The target was the U6 snRNA-associated Sm-like protein LSm3 from Hanseniaspora, a member of a family of ring-forming, RNA-binding proteins. The site lay mostly on its β-strands and adjoining loops, where hydrophobic side chains sat among acidic and amide groups.

Target sequence: MSNNHTLDKKKNDLVPLDTLRLNLDMPVTVKLRDCRELRGTLQAFDNHCNLVLSDCVETVFKINDETDKIEILESNESEMLVVRGDNVLLLTT

Starting binder, a 113-residue nanobody: DVQLQASGGGSVQAGGSLRLSCVASQNISSFIVGGWYRQVPGSQRERVALIFNDVPTYAGSVEGRFTISRDNAKNSIYLQMNNLKPEDSAVYYCRAYYRRNYWGQGTQVTVSS

Modelled complex:
């Protein structure tokens, strides 16, 4: 088990590894840098805070050029998604 | 295309051990998620263990008894199952993910009391 060793050494990772471990098997919402939001169950993660989500709903949104309001373009479902940690803006439970 | 072949199932008495193997038809070093799931009739397939970039995670019911591992040189993902219980009886499926999911055919594990 190398993740505890890595966690103790690193500060200011995108999402602390301790927080991810506490939320394993829990529903999470992940906001991504490319105007996407994921809602799914946290199934796995690695030492770089890349994530594996299951039973995901992905929401793609845009900003309306005329109103500056957020609009939903589409919603997609996936059985499993791998999320790069460097694309994560925010993870909430 | 990648095909997965699961093997190593069988019948054992409670307290016994089995090792499941999942061999890919092509190089799996690019697969970033490997895993094992199980299913009993009438239930949904449930996660048993995943290995993601060398970090394993386990279902609570098997933690401490099962160990997942990957051997990229042999294109294989393994599940070592120790201290088997009757409730572990199921069809076990291996899974690999890179851009898409690949599933193996099941291998039956039967644990008698």
């Amino acid at each position: 088990m190398s993740n505890n060793h890595t966690l103790d050494k690193k500060k200011n990772d995108l999402v602390p590894l301790d927080t991810l471990r506490l939320n394993l098997d829990m529903p999470v919402t992940v906001k991504l840098r490319d105007c996407r939001e994921l809602r799914g169950t946290l199934q796995a993660f690695d030492n770089h805070c890349n994530l594996v989500l299951s039973d995901c709903v992905e929401t793609v949104f845009k900003i309306n050029d005329e109103t500056d309001k957020i609009e939903i373009l589409e919603s997609n479902e996936s059985e499993m998604l791998v999320v790069r940690g460097d694309n994560v803006l925010l993870l909430t439970t | 295309d990648v095909q997965l072949q699961a093997s190593g199932g069988g019948s054992v008495q409670a307290g016994g051990s089995l090792r499941l193997s999942c061999v890919a038809s092509q190089n799996i070093s690019s697969f970033i998620v490997g895993g094992w799931y199980r299913q009993v009739p009438g239930s949904q397939r449930e996660r048993v263990a995943l290995i993601f970039n060398d970090v394993p995670t386990y279902a609570g019911s098997v933690e401490g008894r099962f160990t997942i591992s990957r051997d990229n040189a042999k294109n294989s993902i393994y599940l070592q199952m120790n201290n088997l219980k009757p409730e572990d009886s199921a069809v076990y499926y291996c899974r690999a993910y890179y851009r898409r999911n690949y599933w193996g055919q099941g291998t039956q594990v039967t644990v008698s009391s």

Residues are numbered sequentially along each chain, not by an antibody scheme. All structures were computed, and the effect of each substitution was inferred from the modelled interface rather than measured.

In the starting complex, F52 of the binder's CDR2 lay against target A44, F45, D46, N50, L51, V52 and V82, while its neighbour N53 hydrogen-bonded to target D46. Framework R47 formed a salt bridge with target D25, and CDR3 reached target E79, M80 and V82. Each candidate was built on the best design so far, called the parent, and compared with it.

Applied to the starting design, T57→N in CDR2 was predicted to favor binding. The threonine had touched target L24 and A44 and hydrogen-bonded to the backbone of Q43. Asparagine kept the A44 contact and bonded to the backbone of F45 instead. Target Q43 meanwhile gained a hydrogen bond from binder Y37, and binder R47 switched from its side chain to its backbone. The longer amide may have suited the exposed strand backbone while leaving Q43 to the framework. This candidate became the parent.

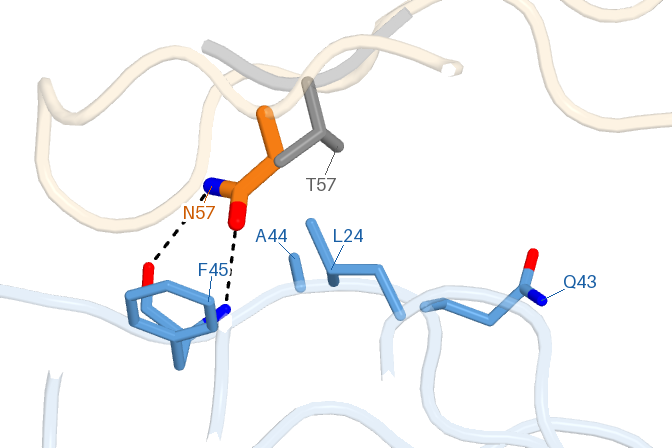
T57→N beside target L24, Q43, A44 and F45, with the old side chain gray, the new one orange and target residues blue. Throughout, dashed lines are the polar contacts of just the one model drawn; some don't hold up in repeat predictions, and the text doesn't count them.

For the Y97→R candidate, the predicted strength of binding shrank. In CDR3, the tyrosine had rested on target M80 and V82. Arginine stayed on M80 and hydrogen-bonded to its backbone, but no longer reached V82. The new bond apparently did not repay the loss of a broad ring over two hydrophobic side chains.

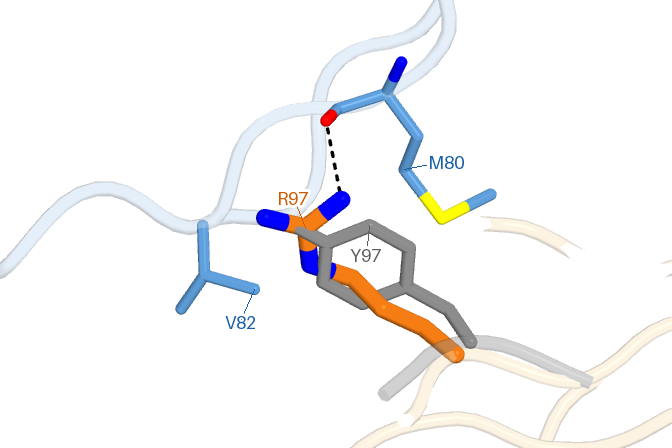
Y97→R with target M80 and V82.

Against the parent, Y58→K lost heavily on predicted affinity. This CDR2 tyrosine had only grazed target L24, yet with lysine the model could not place the binder reliably. So small a contact did not explain the result; the ring may have supported the nanobody's own structure.

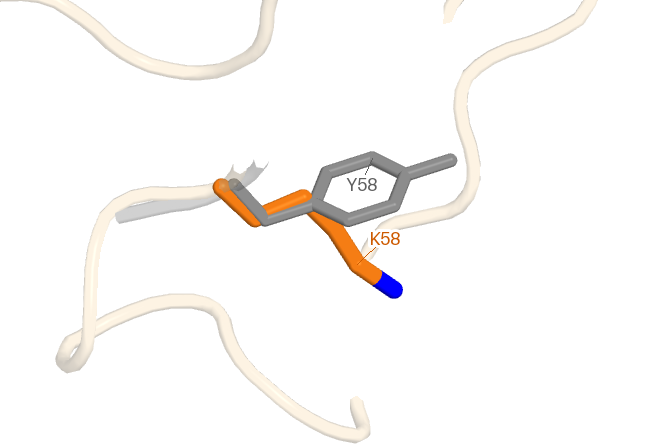
Y58→K, with no target residue near enough to be drawn.

By the model's reckoning, Y58→A was a far weaker binder than the parent, again with no dependable arrangement of the complex. Since alanine carries no charge, the lysine's charge was unlikely to be the whole explanation. Both substitutions had removed the aromatic ring.

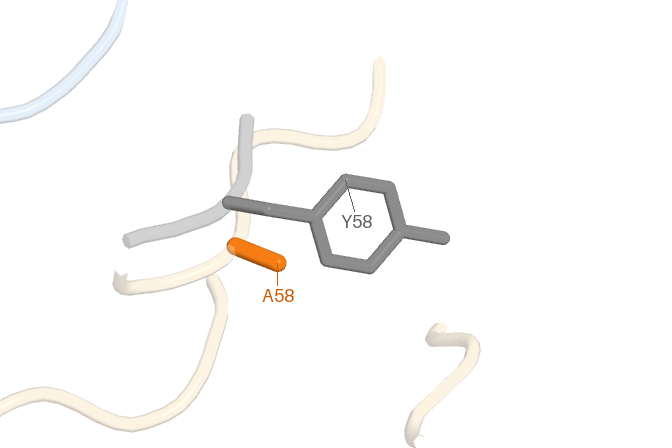
Y58→A, with no target residue within drawing range.

The N57→F mutant was expected to bind less avidly than the parent. Phenylalanine lay against target L24, A44 and F45, but its side chain could not hydrogen-bond to the F45 backbone. Binder I32 gained a contact with target V82, while the bonds from binder Y37 to target Q43 and from binder R47 to that residue's backbone disappeared. Added nonpolar contact seemed a poor exchange for this polar network.

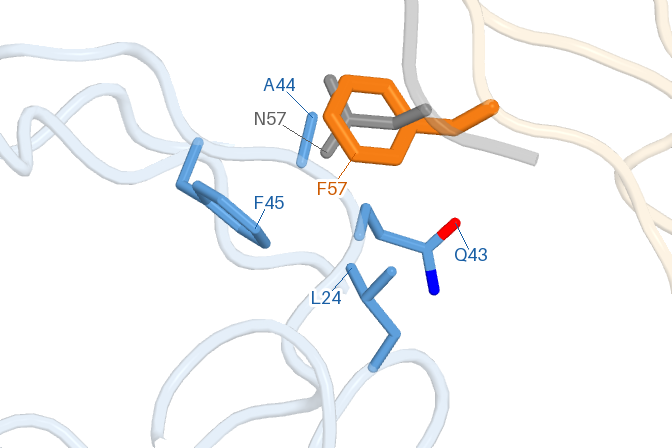
N57→F with target L24, Q43, A44 and F45.

Applied to the parent, Y97→T disfavored binding in the model. The short threonine touched target M80 but not V82, and the binder shifted. Binder I32 and V33 found target V82 and A44, and binder Y37 moved its hydrogen bond from target Q43 to D25. As with arginine, position 97 no longer spanned both hydrophobic residues, which may have let the complex slip.

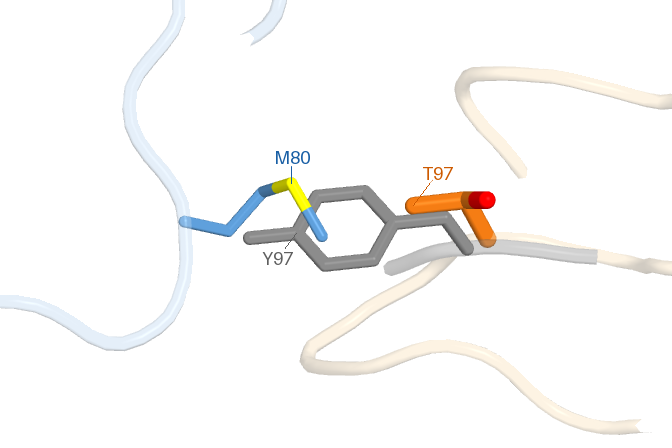
Y97→T with target M80, the old binder superimposed on the new pose.

For N53→H + N57→Y, the predicted strength of binding fell sharply. The two CDR2 asparagines had hydrogen-bonded to target D46 and the F45 backbone, and with rings in their places no credible pose emerged. Disturbing both polar anchors was a plausible cause, though their shares could not be separated.

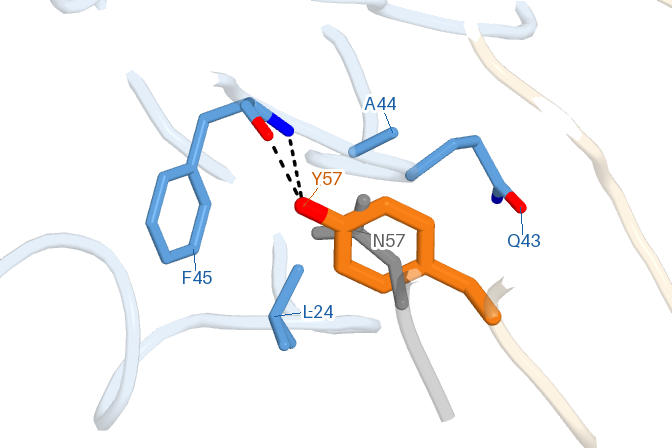
The N57→Y substitution of this pair, with target L24, Q43, A44 and F45.

Against the parent, N53→G + N101→P lost on computed affinity. Glycine gave up both the hydrogen bond and the packing against target D46. In CDR3, proline touched target M80 where asparagine had touched E79. The missing bond was an evident cost, but proline's constraint on the loop could also have mattered.

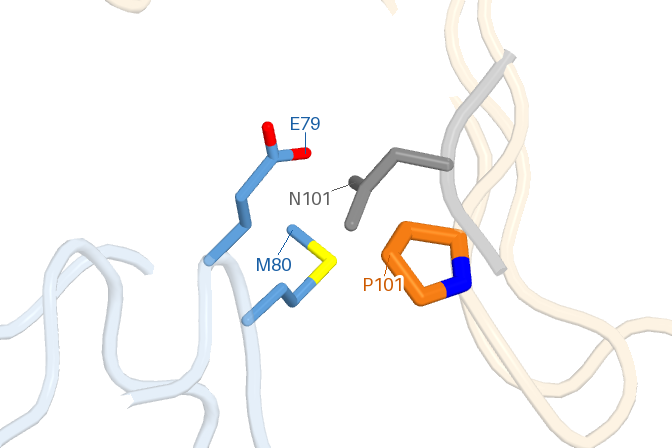
The N101→P substitution of this pair, with target E79 and M80.

The model judged L50→T + N53→S a much weaker binder than the parent and found no trustworthy pose. In CDR2, leucine had covered target Q43 and A44, and asparagine had bonded to target D46. Both replacements were shorter and may have fallen short of these partners, although neither was tested alone.

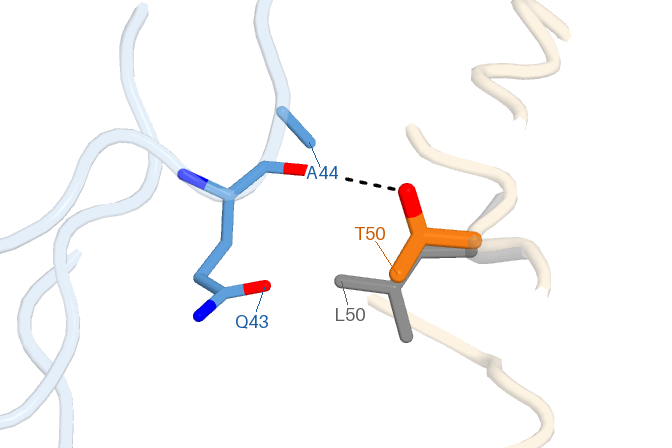
The L50→T substitution of this pair, with target Q43 and A44.

The N57→L mutant was predicted to hold the target less avidly than the parent. Leucine is close to asparagine in size but lacks its amide, and it merely rested on target F45. The binder shifted, and its Y37 and R47 lost their hydrogen bonds to target Q43, which binder R95 engaged instead. Together with phenylalanine, this suggested that position 57 depended on hydrogen bonding more than on bulk.

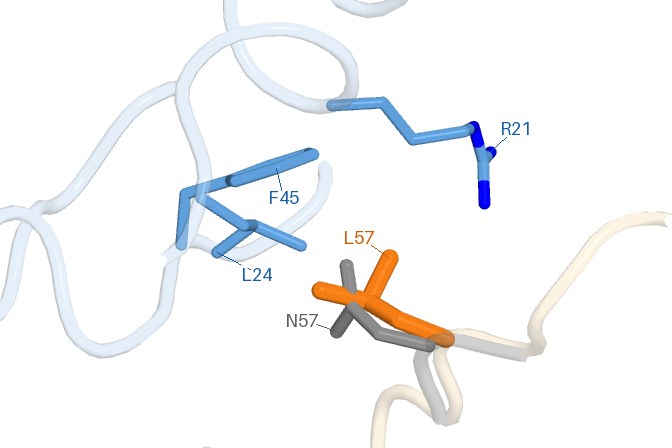
N57→L with target R21, L24 and F45, the old binder overlaid on the new pose.

Applied to the parent, Y58→L + Y97→Q was computed to disfavor binding. Leucine brushed target L24 much as tyrosine had, while glutamine made only glancing contact with target M80 and V82. The thinner packing echoed the earlier changes at 97, but a ring had also been removed at 58, and either loss could have been responsible.

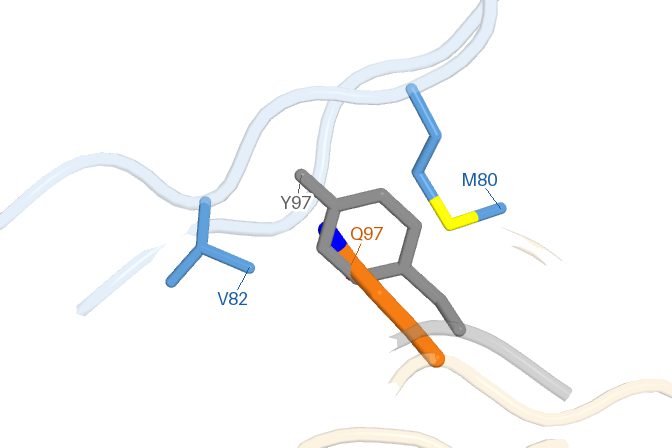
The Y97→Q substitution of this pair, with target M80 and V82.

For N101→D, the predicted strength of binding persisted about unchanged. The asparagine had lain against target E79, so aspartate brought two negative charges close together. Solvent may have screened the repulsion, but the candidate offered no advantage and the parent was kept.

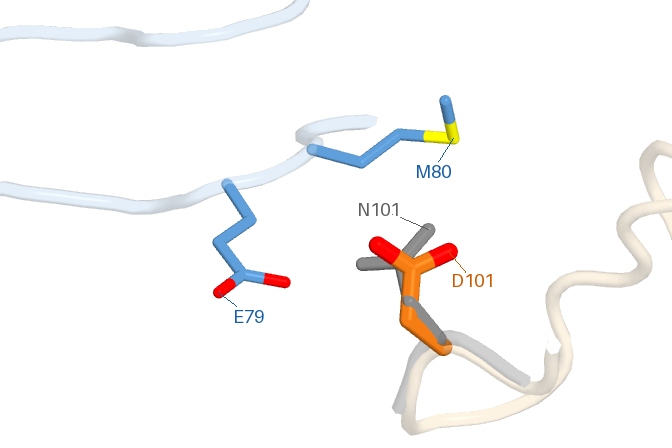
N101→D with target E79 and M80.

Against the parent, Y58→F + R100→N won on predicted affinity. Phenylalanine kept the faint contact with target L24, and neither residue at CDR3 position 100 engaged the target steadily. The contacts did not account for the gain, and neither substitution could be credited alone. The result did fit the idea that the ring at 58 mattered more than its hydroxyl. Both substitutions were carried forward.

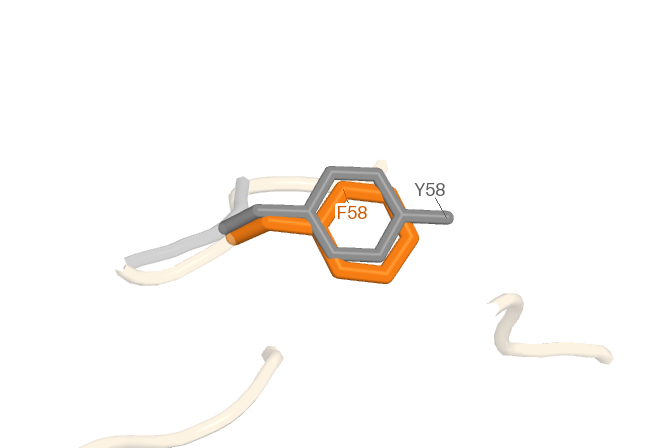
The Y58→F substitution of this pair, with no target residue close enough to appear.

By the model's estimate, V33→Y + V55→N was a far weaker binder than the new parent. In CDR1, tyrosine added target V82 to valine's contacts with V52 and M80. In CDR2, asparagine stayed on target D46 and added a hydrogen bond to N47. However, binder Y97 lost both M80 and V82, and binder L50 lost target A44. The new ring may have crowded Y97 off its patch, though the pair left the cause uncertain.

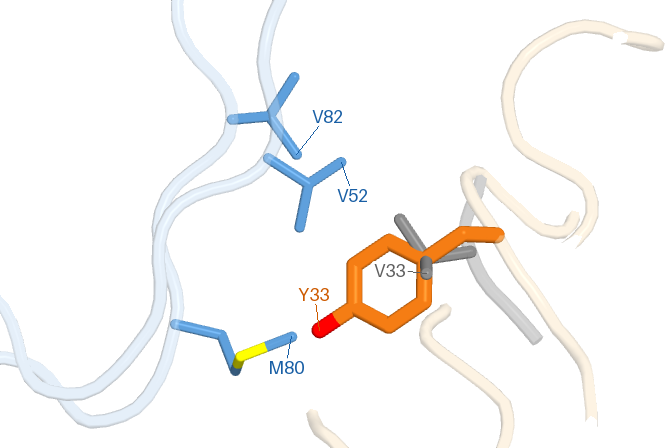
The V33→Y substitution of this pair, with target V52, M80 and V82.

The L50→R + R95→K mutant was expected to bind less avidly than the parent. Arginine at 50 formed a salt bridge with target D25 and hydrogen-bonded to both the side chain and backbone of Q43. Those gains came as binder Y37 and R47 lost their own bonds to Q43, so the arginine may simply have displaced existing partners. In CDR3, lysine gave up the contact R95 had made with target M80, and binder V33 left M80 as well.

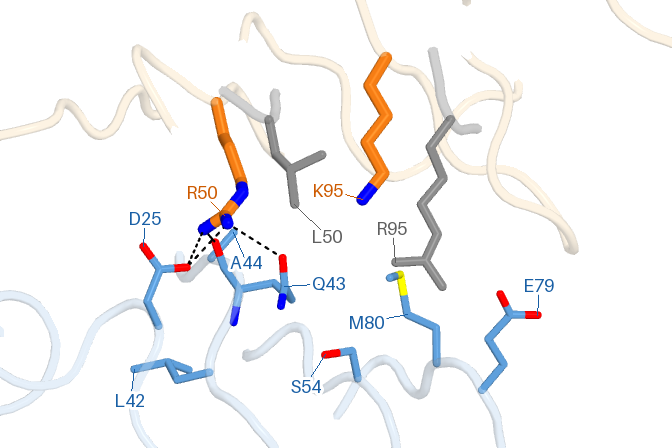
L50→R + R95→K with target residues including D25, Q43, A44, E79 and M80.

Applied to the parent, R99→S strongly disfavored predicted binding. Neither side chain at this CDR3 position made a lasting contact with the target, yet binder V33 lost target M80 and binder L50 lost target A44. The effect was presumably indirect, perhaps through the shape of the loop or its charge near an acidic surface.

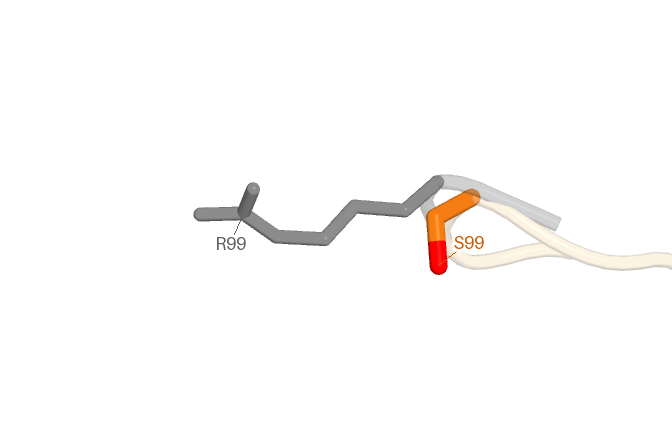
R99→S, with no target residue near enough to be shown.

For G34→I + Y98→D, the computed strength of binding grew. Neither position, in CDR1 and CDR3 respectively, held a steady target contact before or after. Binder Y97, however, gained a hydrogen bond to the backbone of target M80 while still covering M80 and V82, and binder L50 let go of target A44. One or both substitutions may have adjusted how CDR3 presented its tyrosine. This candidate became the parent.

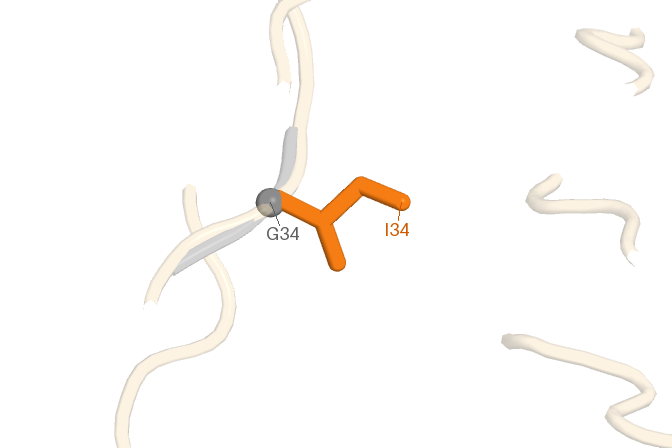
The G34→I substitution of this pair, with no target residue close enough to be drawn.

Against that parent, N57→Y + Y97→R lost by a wide margin on predicted affinity, and the model settled on no reliable complex. The pair removed both the amide that bonded to the backbone of target F45 and the ring that covered target M80 and V82. Replacing either residue had been unfavorable before, so two parts of the interface were probably weakened at once.

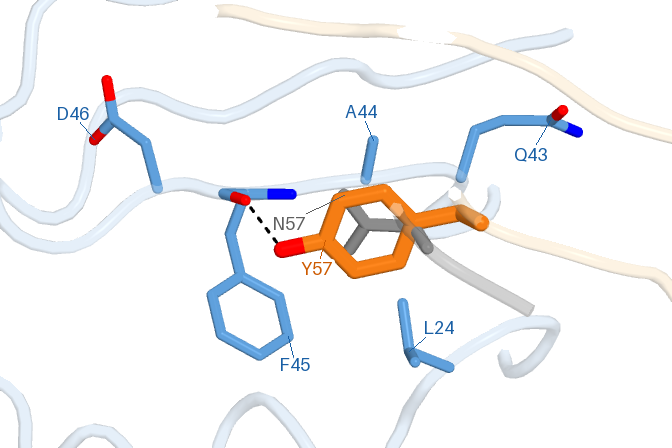
The N57→Y substitution of this pair, with target L24, Q43, A44, F45 and D46.

The best design overall carried G34→I + T57→N + Y58→F + Y98→D + R100→N. It was predicted to bind far better than the starting nanobody, although its modelled interface was only moderately confident.

Final sequence: DVQLQASGGGSVQAGGSLRLSCVASQNISSFIVIGWYRQVPGSQRERVALIFNDVPNFAGSVEGRFTISRDNAKNSIYLQMNNLKPEDSAVYYCRAYDRNNYWGQGTQVTVSS

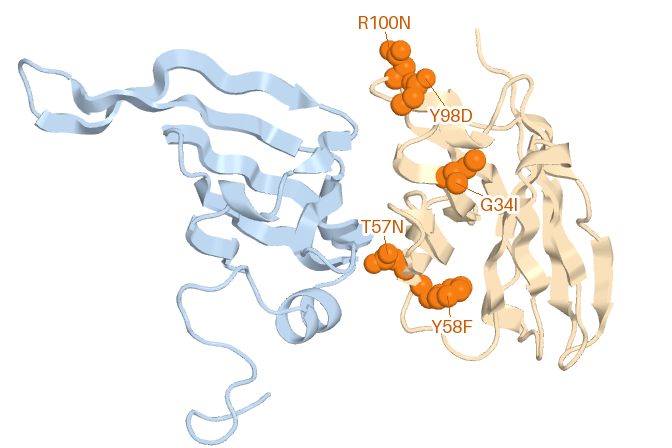
The whole final complex, with the target pale blue, the binder pale orange and the side chains that differ from the start as orange spheres.

On this target, the predictions favored a hydrophobic core bordered by well-placed hydrogen bonds. Binder F52, never varied, made the broadest contact, from target A44 to V82. Position 97 did best as a tyrosine spanning target M80 and V82, beside a small valine at 33. Position 57 favored an amide able to reach the backbone of target F45, and every candidate that replaced binder N53, the partner of target D46, fared worse, though always with a second substitution. Binder Y37, R47 and L50 held the region around target D25 and Q43, while binder R95, N101 and W103 met target E79. Away from close contact, the model preferred an aromatic ring at 58 and arginine over serine at 99. The changes to avoid were nonpolar or bulky residues at 57, smaller or flexible polar ones at 97, and new contacts gained at the expense of those already holding target Q43, M80 and V82.